Nanobody designs against a Bacillota poly(A) polymerase

The target was poly(A) polymerase from Bacillota, possibly a single domain of it: MKVQKKLKRKIEPVHFLKAVNRCKGEVVLTTLEGDCLNLKSTLSRYIFAVNVEQKEFPKSEVCFEEGDYDFIREYLI

The starting nanobody, numbered sequentially along its chain, was: QVQLVESGGGLVQAGGSLRLSCAASGYTSSIAARGWYRQAPGKERELVAGILNKSPAIYYADSVKGRFTISRDNAKNTVYLQMNSLKPEDTAVYYCAAADRRRPNLWYWGQGTQVTVSS

Backbone model:
Amino acid sequence: MKVQKKLKRKIEPVHFLKAVNRCKGEVVLTTLEGDCLNLKSTLSRYIFAVNVEQKEFPKSEVCFEEGDYDFIREYLI
Amino acid sequence: QVQLVESGGGLVQAGGSLRLSCAASGYTSSIAARGWYRQAPGKERELVAGILNKSPAIYYADSVKGRFTISRDNAKNTVYLQMNSLKPEDTAVYYCAAADRRRPNLWYWGQGTQVTVSS
Repeated sequence: MKVQKKLKRKIEPVHFLKAVNRCKGEVVLTTLEGDCLNLKSTLSRYIFAVNVEQKEFPKSEVCFEEGDYDFIREYLI
Repeated sequence: QVQLVESGGGLVQAGGSLRLSCAASGYTSSIAARGWYRQAPGKERELVAGILNKSPAIYYADSVKGRFTISRDNAKNTVYLQMNSLKPEDTAVYYCAAADRRRPNLWYWGQGTQVTVSS
């Protein structure tokens, strides 16, 4: 079952992405402009990591499998 | 299906410039991000630059910062890589790549274009 929650405003991107790597399912971030970033995809991860401080990412929605919540819950609202 | 067609590669002297183009056709609305990868002989393919389809987020590898500029023209479904101050170390096959919006393992790749920088 997929769950959708907002990303916290101030996160450490390397720590968050390590936690994403522990997830069994897809972890997809959707920006306010509507870009969908699969955070297990290399291209998307690099773009996310260097830009996470920009305003479009703090209000982004993160979609993931319910069973993966405990891996990433500390980064979500 | 998405097809990516690259152009602009070639042979150039060190210090010179080239502009690579990557035109996308087909179901281009499925694209979330586009980028340029390169692979030199005997090396792993590496991400050089990336750009989101809608947001103004860009990535550059440290080895090309300040010399390469990625840009997009969404009306033409085209991304560009302006390569300035080229070095022999930039010699590689350059691949345009696109990431699908929903499927993390679905990548679209161009055929590759050779860039050769002579000293």

All structures, and all verdicts on whether binding improved, declined or held steady, came from computation rather than measurement.

The first design combined A32L in CDR1 with A57I in CDR2, and predicted affinity fell sharply. The binder's Ala32 had only grazed target Asp35 and Cys36, while its Ala57 had rested against target Asn51. The larger side chains may have crowded these sites, but the model could not place the variant reliably. The starting design remained the parent sequence.

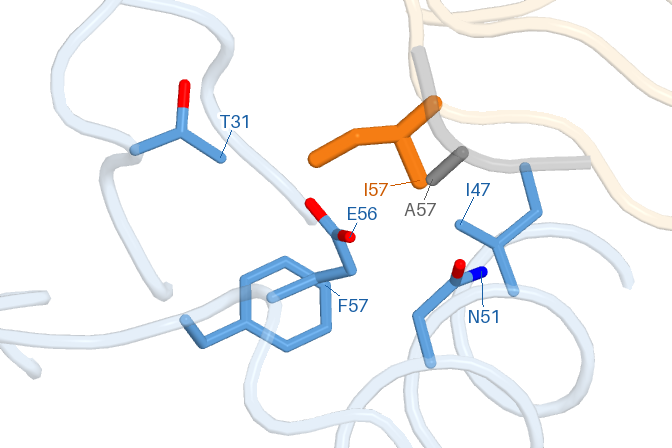
A57I near target Ile47, Asn51 and Phe57, with the old side chain gray, the new one orange and target residues blue. These views use one predicted model apiece and draw its polar contacts as dashes; the description keeps to bonds found in a majority of the models.

G50H, I51L and I58T, all in CDR2, were strongly disfavored by the calculation and were dropped. Binder Gly50 had lain at the fringe of target Leu43 and Ile47, Ile51 had brushed target Ile47, and the backbone of Ile58 had hydrogen-bonded to target Asn51. No dependable complex emerged. A histidine ring may not fit where glycine had no side chain.

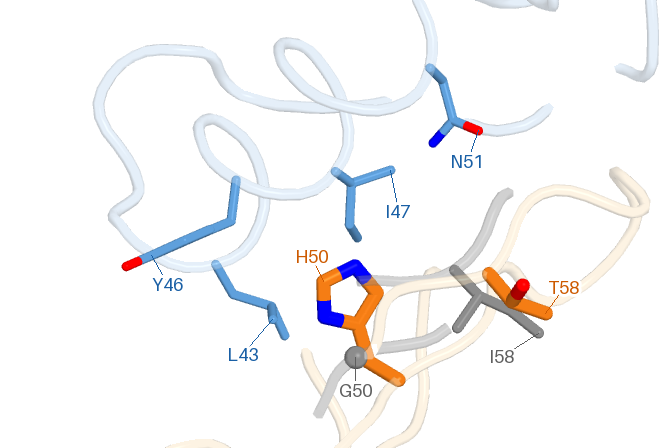
G50H and I58T beside target Leu43, Tyr46, Ile47 and Asn51.

With G50L and I58E, the nanobody was far less likely to bind, by the model, and the parent sequence stood. The binding arrangement was again uncertain. Leucine would suit the nonpolar target residues Leu43 and Ile47 chemically, so size seemed a likelier problem at binder position 50, although the new charge at 58 could also have contributed.

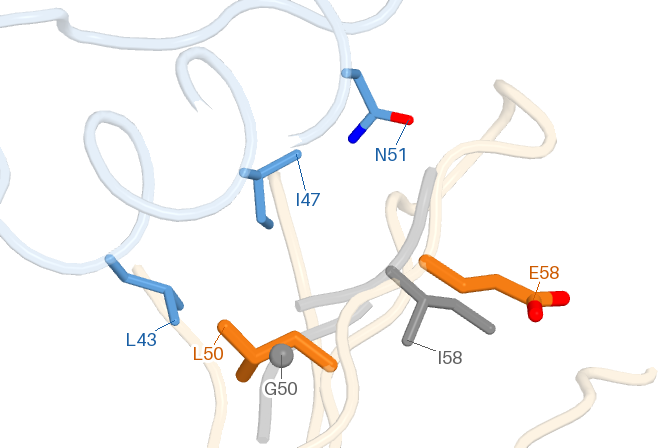
G50L and I58E with target Leu43, Ile47 and Asn51.

The CDR2 replacements L52R and A57M made the modelled interaction much weaker and were discarded. Binder Leu52 had nestled against target Asp35, Leu37 and Ile47. Arginine probably brought a charge into this largely nonpolar patch, while methionine needed more room than alanine beside target Asn51. Without a credible structure, neither explanation could be checked.

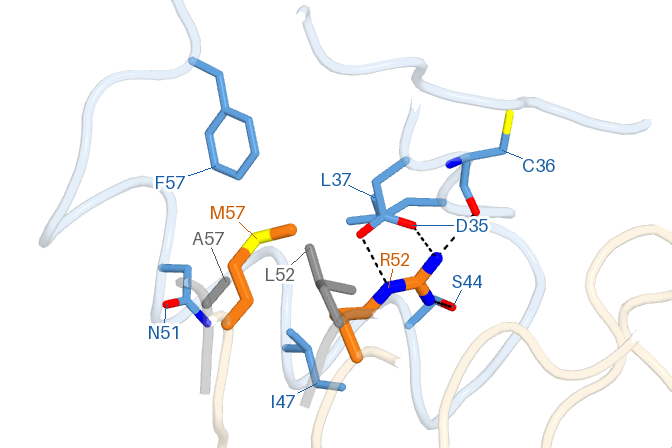
L52R and A57M among target Asp35, Leu37, Ile47, Asn51 and Phe57.

Next came A99D in CDR3, and predicted affinity rose. Binder Ala99 had scarcely reached target Ser41 and Leu43. Aspartate hydrogen-bonded to target Ser41 and Ser44, including the Ser44 backbone, and lay against Leu43. Its short carboxylate appeared well matched to the hydrogen-bond donors at the start of this target helix. Although binder Trp107 lost contact with Leu43, this design became the parent sequence.

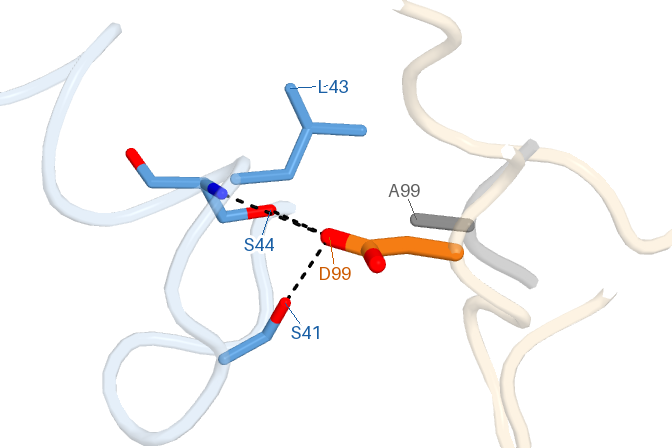
A99D with target Ser41, Leu43 and Ser44.

I58K with Y59F left predicted affinity about the same, and neither was kept. Binder Lys58 preserved the bond to target Asn51, understandably, since that bond came from the main chain. Binder Phe59 covered target Tyr46, Ile47 and Val50 as tyrosine had, suggesting that the hydroxyl added little.

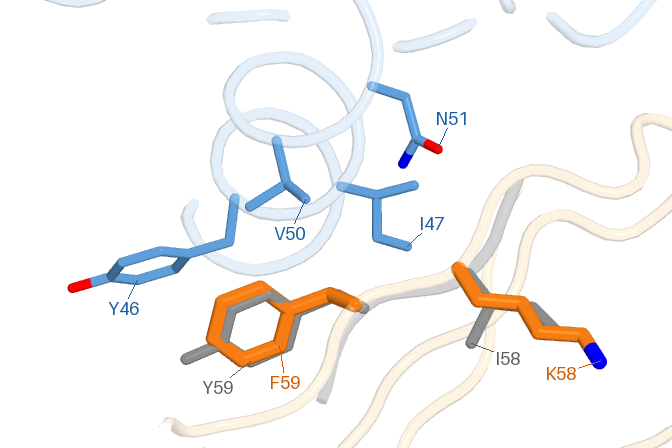
Y59F and I58K beside target Tyr46, Ile47, Val50 and Asn51.

A design carrying G50N, L52K and A97S was much less likely to bind, by the model, and was set aside. Binder Leu52 had by now also been touching target Phe57, while Ala97 in CDR3 had just skimmed target Leu43. The variant had no trustworthy placement. It repeated two suspect features, a side chain at 50 and a positive charge at 52, without separating them.

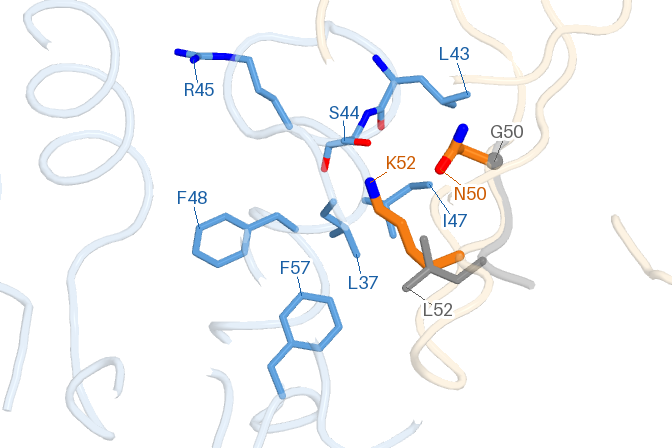
L52K and G50N, laid onto the earlier design's pose, near target Leu37, Leu43, Ile47 and Phe57.

R34E in CDR1 and Y59R were together disfavored by the calculation, so the parent sequence stayed. Binder position 34 remained marginal to target Leu43. Binder Arg59 kept tyrosine's neighbors and added a hydrogen bond to the target Tyr46 backbone, and binder Pro104 reached target Lys40. However, the framework's Leu47 lost target Tyr46, and binder Asp99 lost its bond to target Ser41, which may have outweighed those gains.

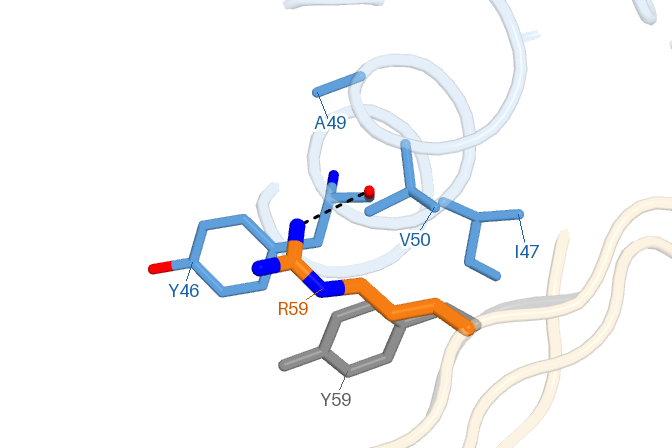
Y59R against target Tyr46, Ile47 and Val50.

After N53R and K54R in CDR2, the modelled interaction was essentially unchanged, and the pair was not adopted. Both binder positions kept their backbone bonds to target Asp35, and Arg54 bonded to the backbone of target Gly34, which lysine had merely touched. Binder Asp99 meanwhile lost contact with target Leu43 and the Ser44 backbone, perhaps cancelling any benefit.

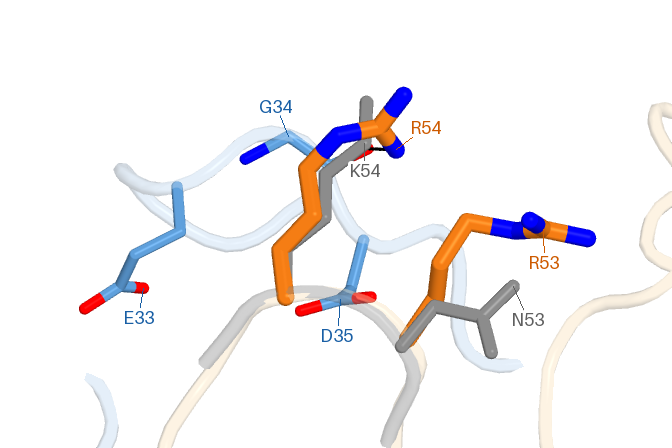
K54R and N53R near target Glu33, Gly34 and Asp35.

The combination of A33S, K54R and W107S was favored by the calculation and became the parent sequence. In CDR1, Ser33 sat against target Leu43 as alanine had. Binder Arg54 gained a hydrogen bond to the target Glu33 backbone, and its charge plausibly suited this acidic stretch. Neither residue at CDR3 position 107 held a steady contact. Binder Pro104 picked up target Val28, while Asp99 lost its bond to the target Ser44 backbone. No single replacement could be credited.

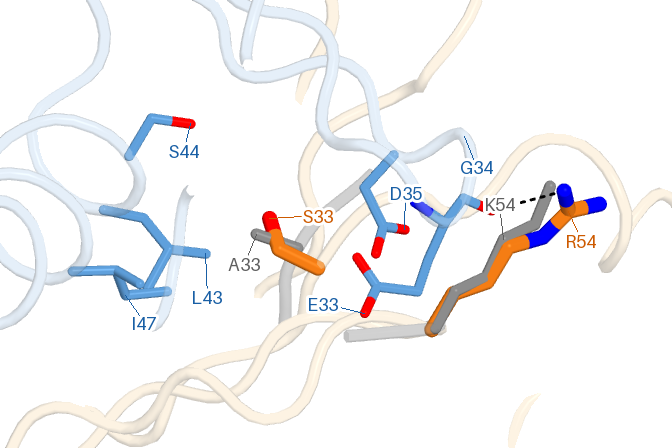
K54R and A33S with target Glu33, Gly34, Asp35 and Leu43.

When Y59V was paired with P104F in CDR3, predicted affinity dropped steeply, and both were rejected. Binder Val59 still met target Tyr46, Ile47 and Val50, though presumably with less surface than a ring. Binder Phe104 kept proline's contacts with target Glu26 and Asn38 but traded Val28 for Lys40, and binder Leu47 came away from target Leu43. Losing proline's rigidity may also have hurt, since the contacts alone hardly explained so large a fall.

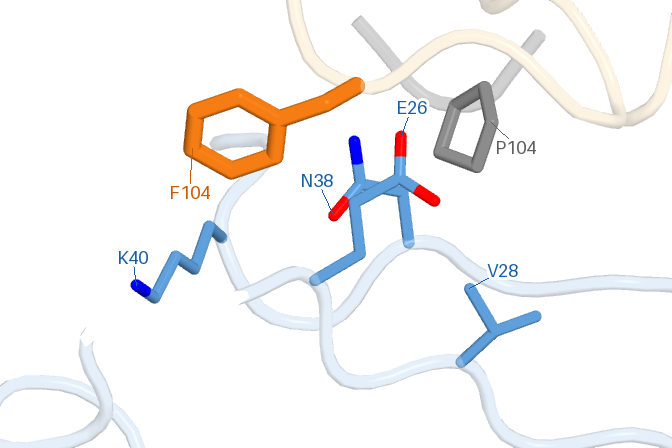
P104F among target Glu26, Val28, Asn38 and Lys40.

I58T on its own left the nanobody about as likely to bind, by the model, and was not retained. The backbone bond to target Asn51 survived. Elsewhere, binder Arg54 gained contact with target Gly34 and binder Ser55 lost a hydrogen bond to target Asp35. This tolerance suggested that G50H or I51L had caused the earlier decline involving Thr58.

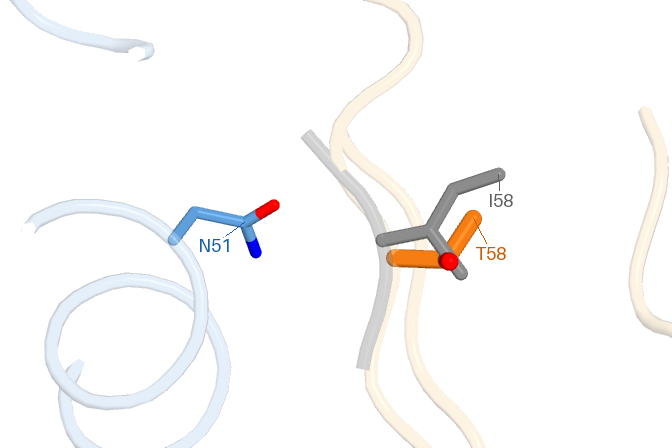
I58T beside target Asn51.

With A32S and R34Y in CDR1, the modelled interaction got stronger, and both entered the parent sequence. Binder Ser32 hydrogen-bonded to the backbone of target Cys36, which alanine's methyl group could not do. Binder Tyr34, like arginine before it, hardly met target Leu43. Binder Arg54 gained a salt bridge to target Asp35 and contact with Gly34, although binder Asp99 gave up its bond to target Ser44.

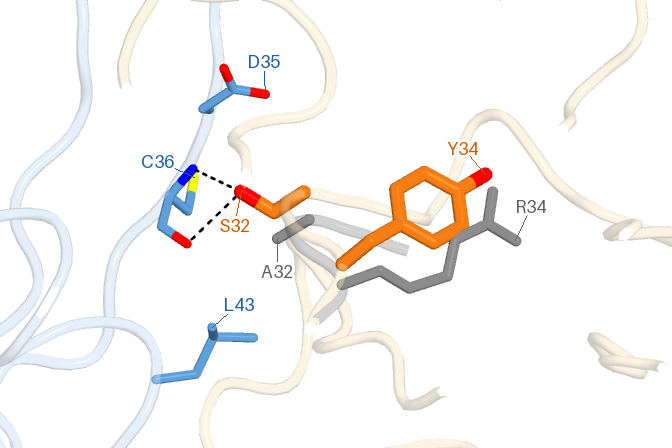
A32S and R34Y near target Asp35, Cys36 and Leu43.

S33R, D99E and R101Y together lowered predicted affinity greatly and were not carried forward. Binder Arg33 added hydrogen bonds to target Ser44 and the Cys36 backbone, and Glu99 kept aspartate's contacts with target Ser41 and Leu43. In CDR3, Tyr101 still touched target Cys36 but lacked arginine's bond to the Gly34 backbone. Binder Arg54 also left target Gly34, and Pro104 lost its backbone bond to target Asn38. The bulkier residues may have pushed the loops out of position.

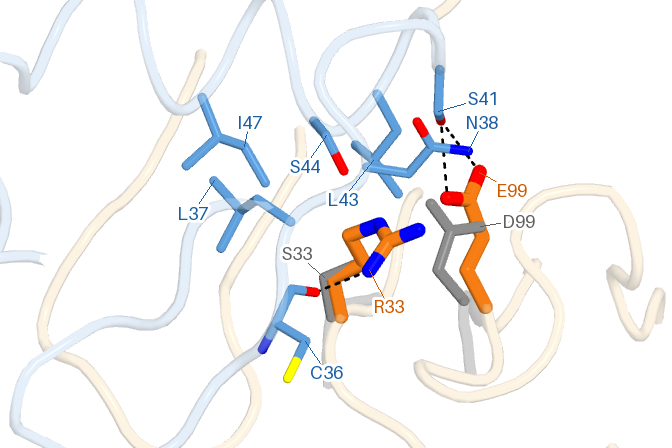
S33R and D99E with target Cys36, Ser41, Leu43 and Ser44.

The reversion S32A made the modelled interaction weaker, so serine stayed. The bond to the target Cys36 backbone disappeared, along with the salt bridge from binder Arg54 to target Asp35 and the contact of binder Ala57 with target Phe57. This isolated a contribution from Ser32, whose hydroxyl probably helped seat the neighboring CDR2 loop as well.

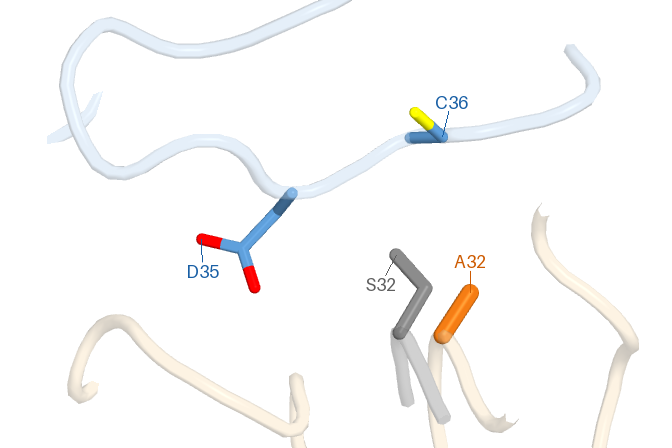
S32A beside target Asp35 and Cys36.

G50L with R54F was heavily disfavored by the calculation and was abandoned. No convincing complex was obtained. Phenylalanine could not reproduce the salt bridge from binder Arg54 to target Asp35, but the design also filled the apparently tight space at binder Gly50, so either replacement could have been responsible.

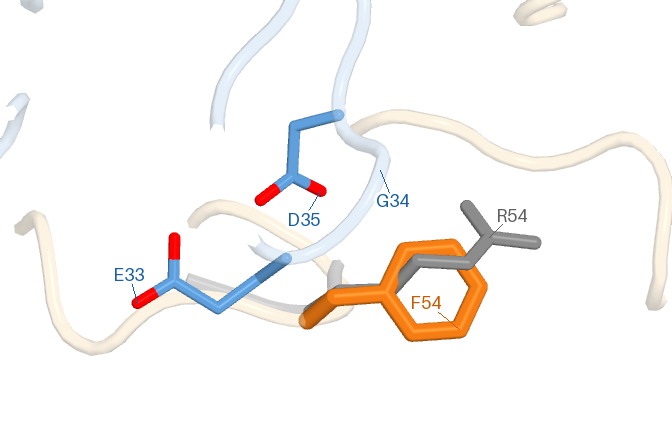
R54F near target Glu33, Gly34 and Asp35.

L52A and S55G trimmed two CDR2 side chains, and the nanobody became less likely to bind, by the model. Binder Ala52 lost target Leu37 and Phe57 and only brushed Asp35 and Ile47. Binder Gly55 kept the backbone bond to target Asp35 but lacked serine's side-chain bonds to Thr31, Glu33 and Asp35. Binder Asn53 gained a backbone bond to Asp35, while Arg54 lost its salt bridge. Both trimmed side chains seemed useful, though their effects were not separated, and the parent sequence kept them.

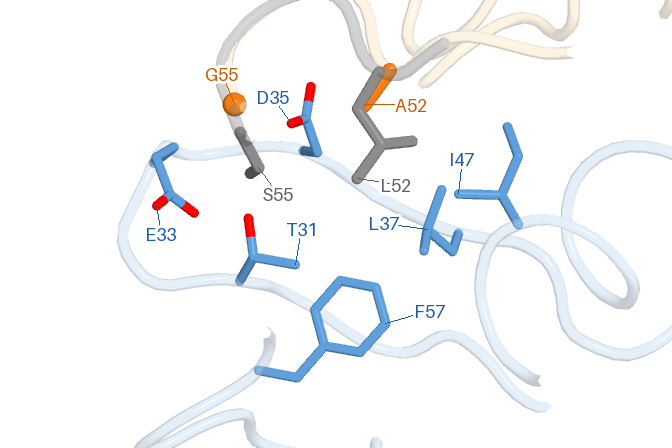
S55G and L52A among target Thr31, Glu33, Asp35, Leu37, Ile47 and Phe57.

Y59F alone produced no appreciable change in predicted affinity, and tyrosine was retained. The binder's ring still lay on target Tyr46, Ile47 and Val50, supporting the inference that the aromatic surface mattered more than the hydroxyl.

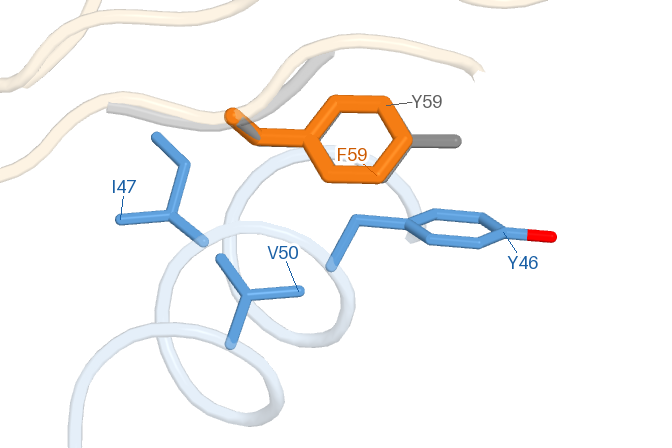
Y59F against target Tyr46, Ile47 and Val50.

The best design carried A32S, A33S, R34Y, K54R, A99D and W107S. It had a confidently modelled interface and was far more likely to bind, by the model, than the starting nanobody: QVQLVESGGGLVQAGGSLRLSCAASGYTSSISSYGWYRQAPGKERELVAGILNRSPAIYYADSVKGRFTISRDNAKNTVYLQMNSLKPEDTAVYYCAADDRRRPNLSYWGQGTQVTVSS

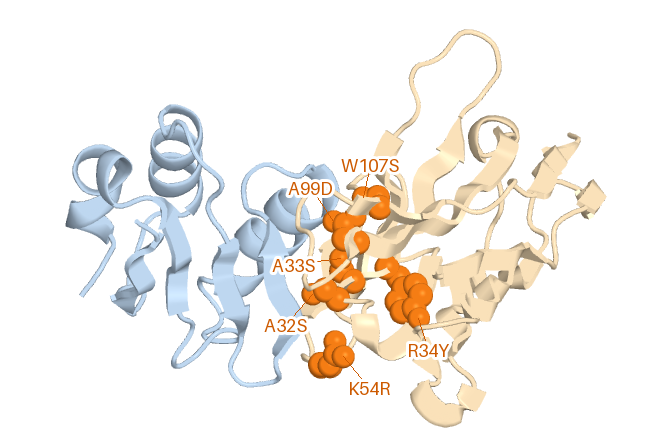
The whole final complex, with the target pale blue, the binder pale orange and side chains that differ from the start as orange spheres.

Overall, the predictions favored nonpolar cover for the target's helix and nearby Leu37 and Phe57. Binder Leu47 lay on target Leu43 and Tyr46, binder Leu52 on Leu37, Ile47 and Phe57, and an aromatic ring at binder position 59 on Tyr46, Ile47 and Val50. Binder position 58 held target Asn51 through its backbone and tolerated threonine or lysine.

Around that patch, the calculation favored precise polar partners. The best-supported were binder Ser32 for the target Cys36 backbone and Asp99 for target Ser41. The favored design also met target Glu33 and Asp35 with Arg54 and Ser55, the Gly34 backbone with Arg101, and Glu26, Val28 and Asn38 with Pro104.

The predictions argued against enlarging binder Gly50, Ala57 or Ser33, charging or shrinking Leu52, and removing the ring at 59, although each warning came from combined replacements. Extra hydrogen bonds did not reliably raise predicted affinity when longer side chains arrived and established contacts were lost.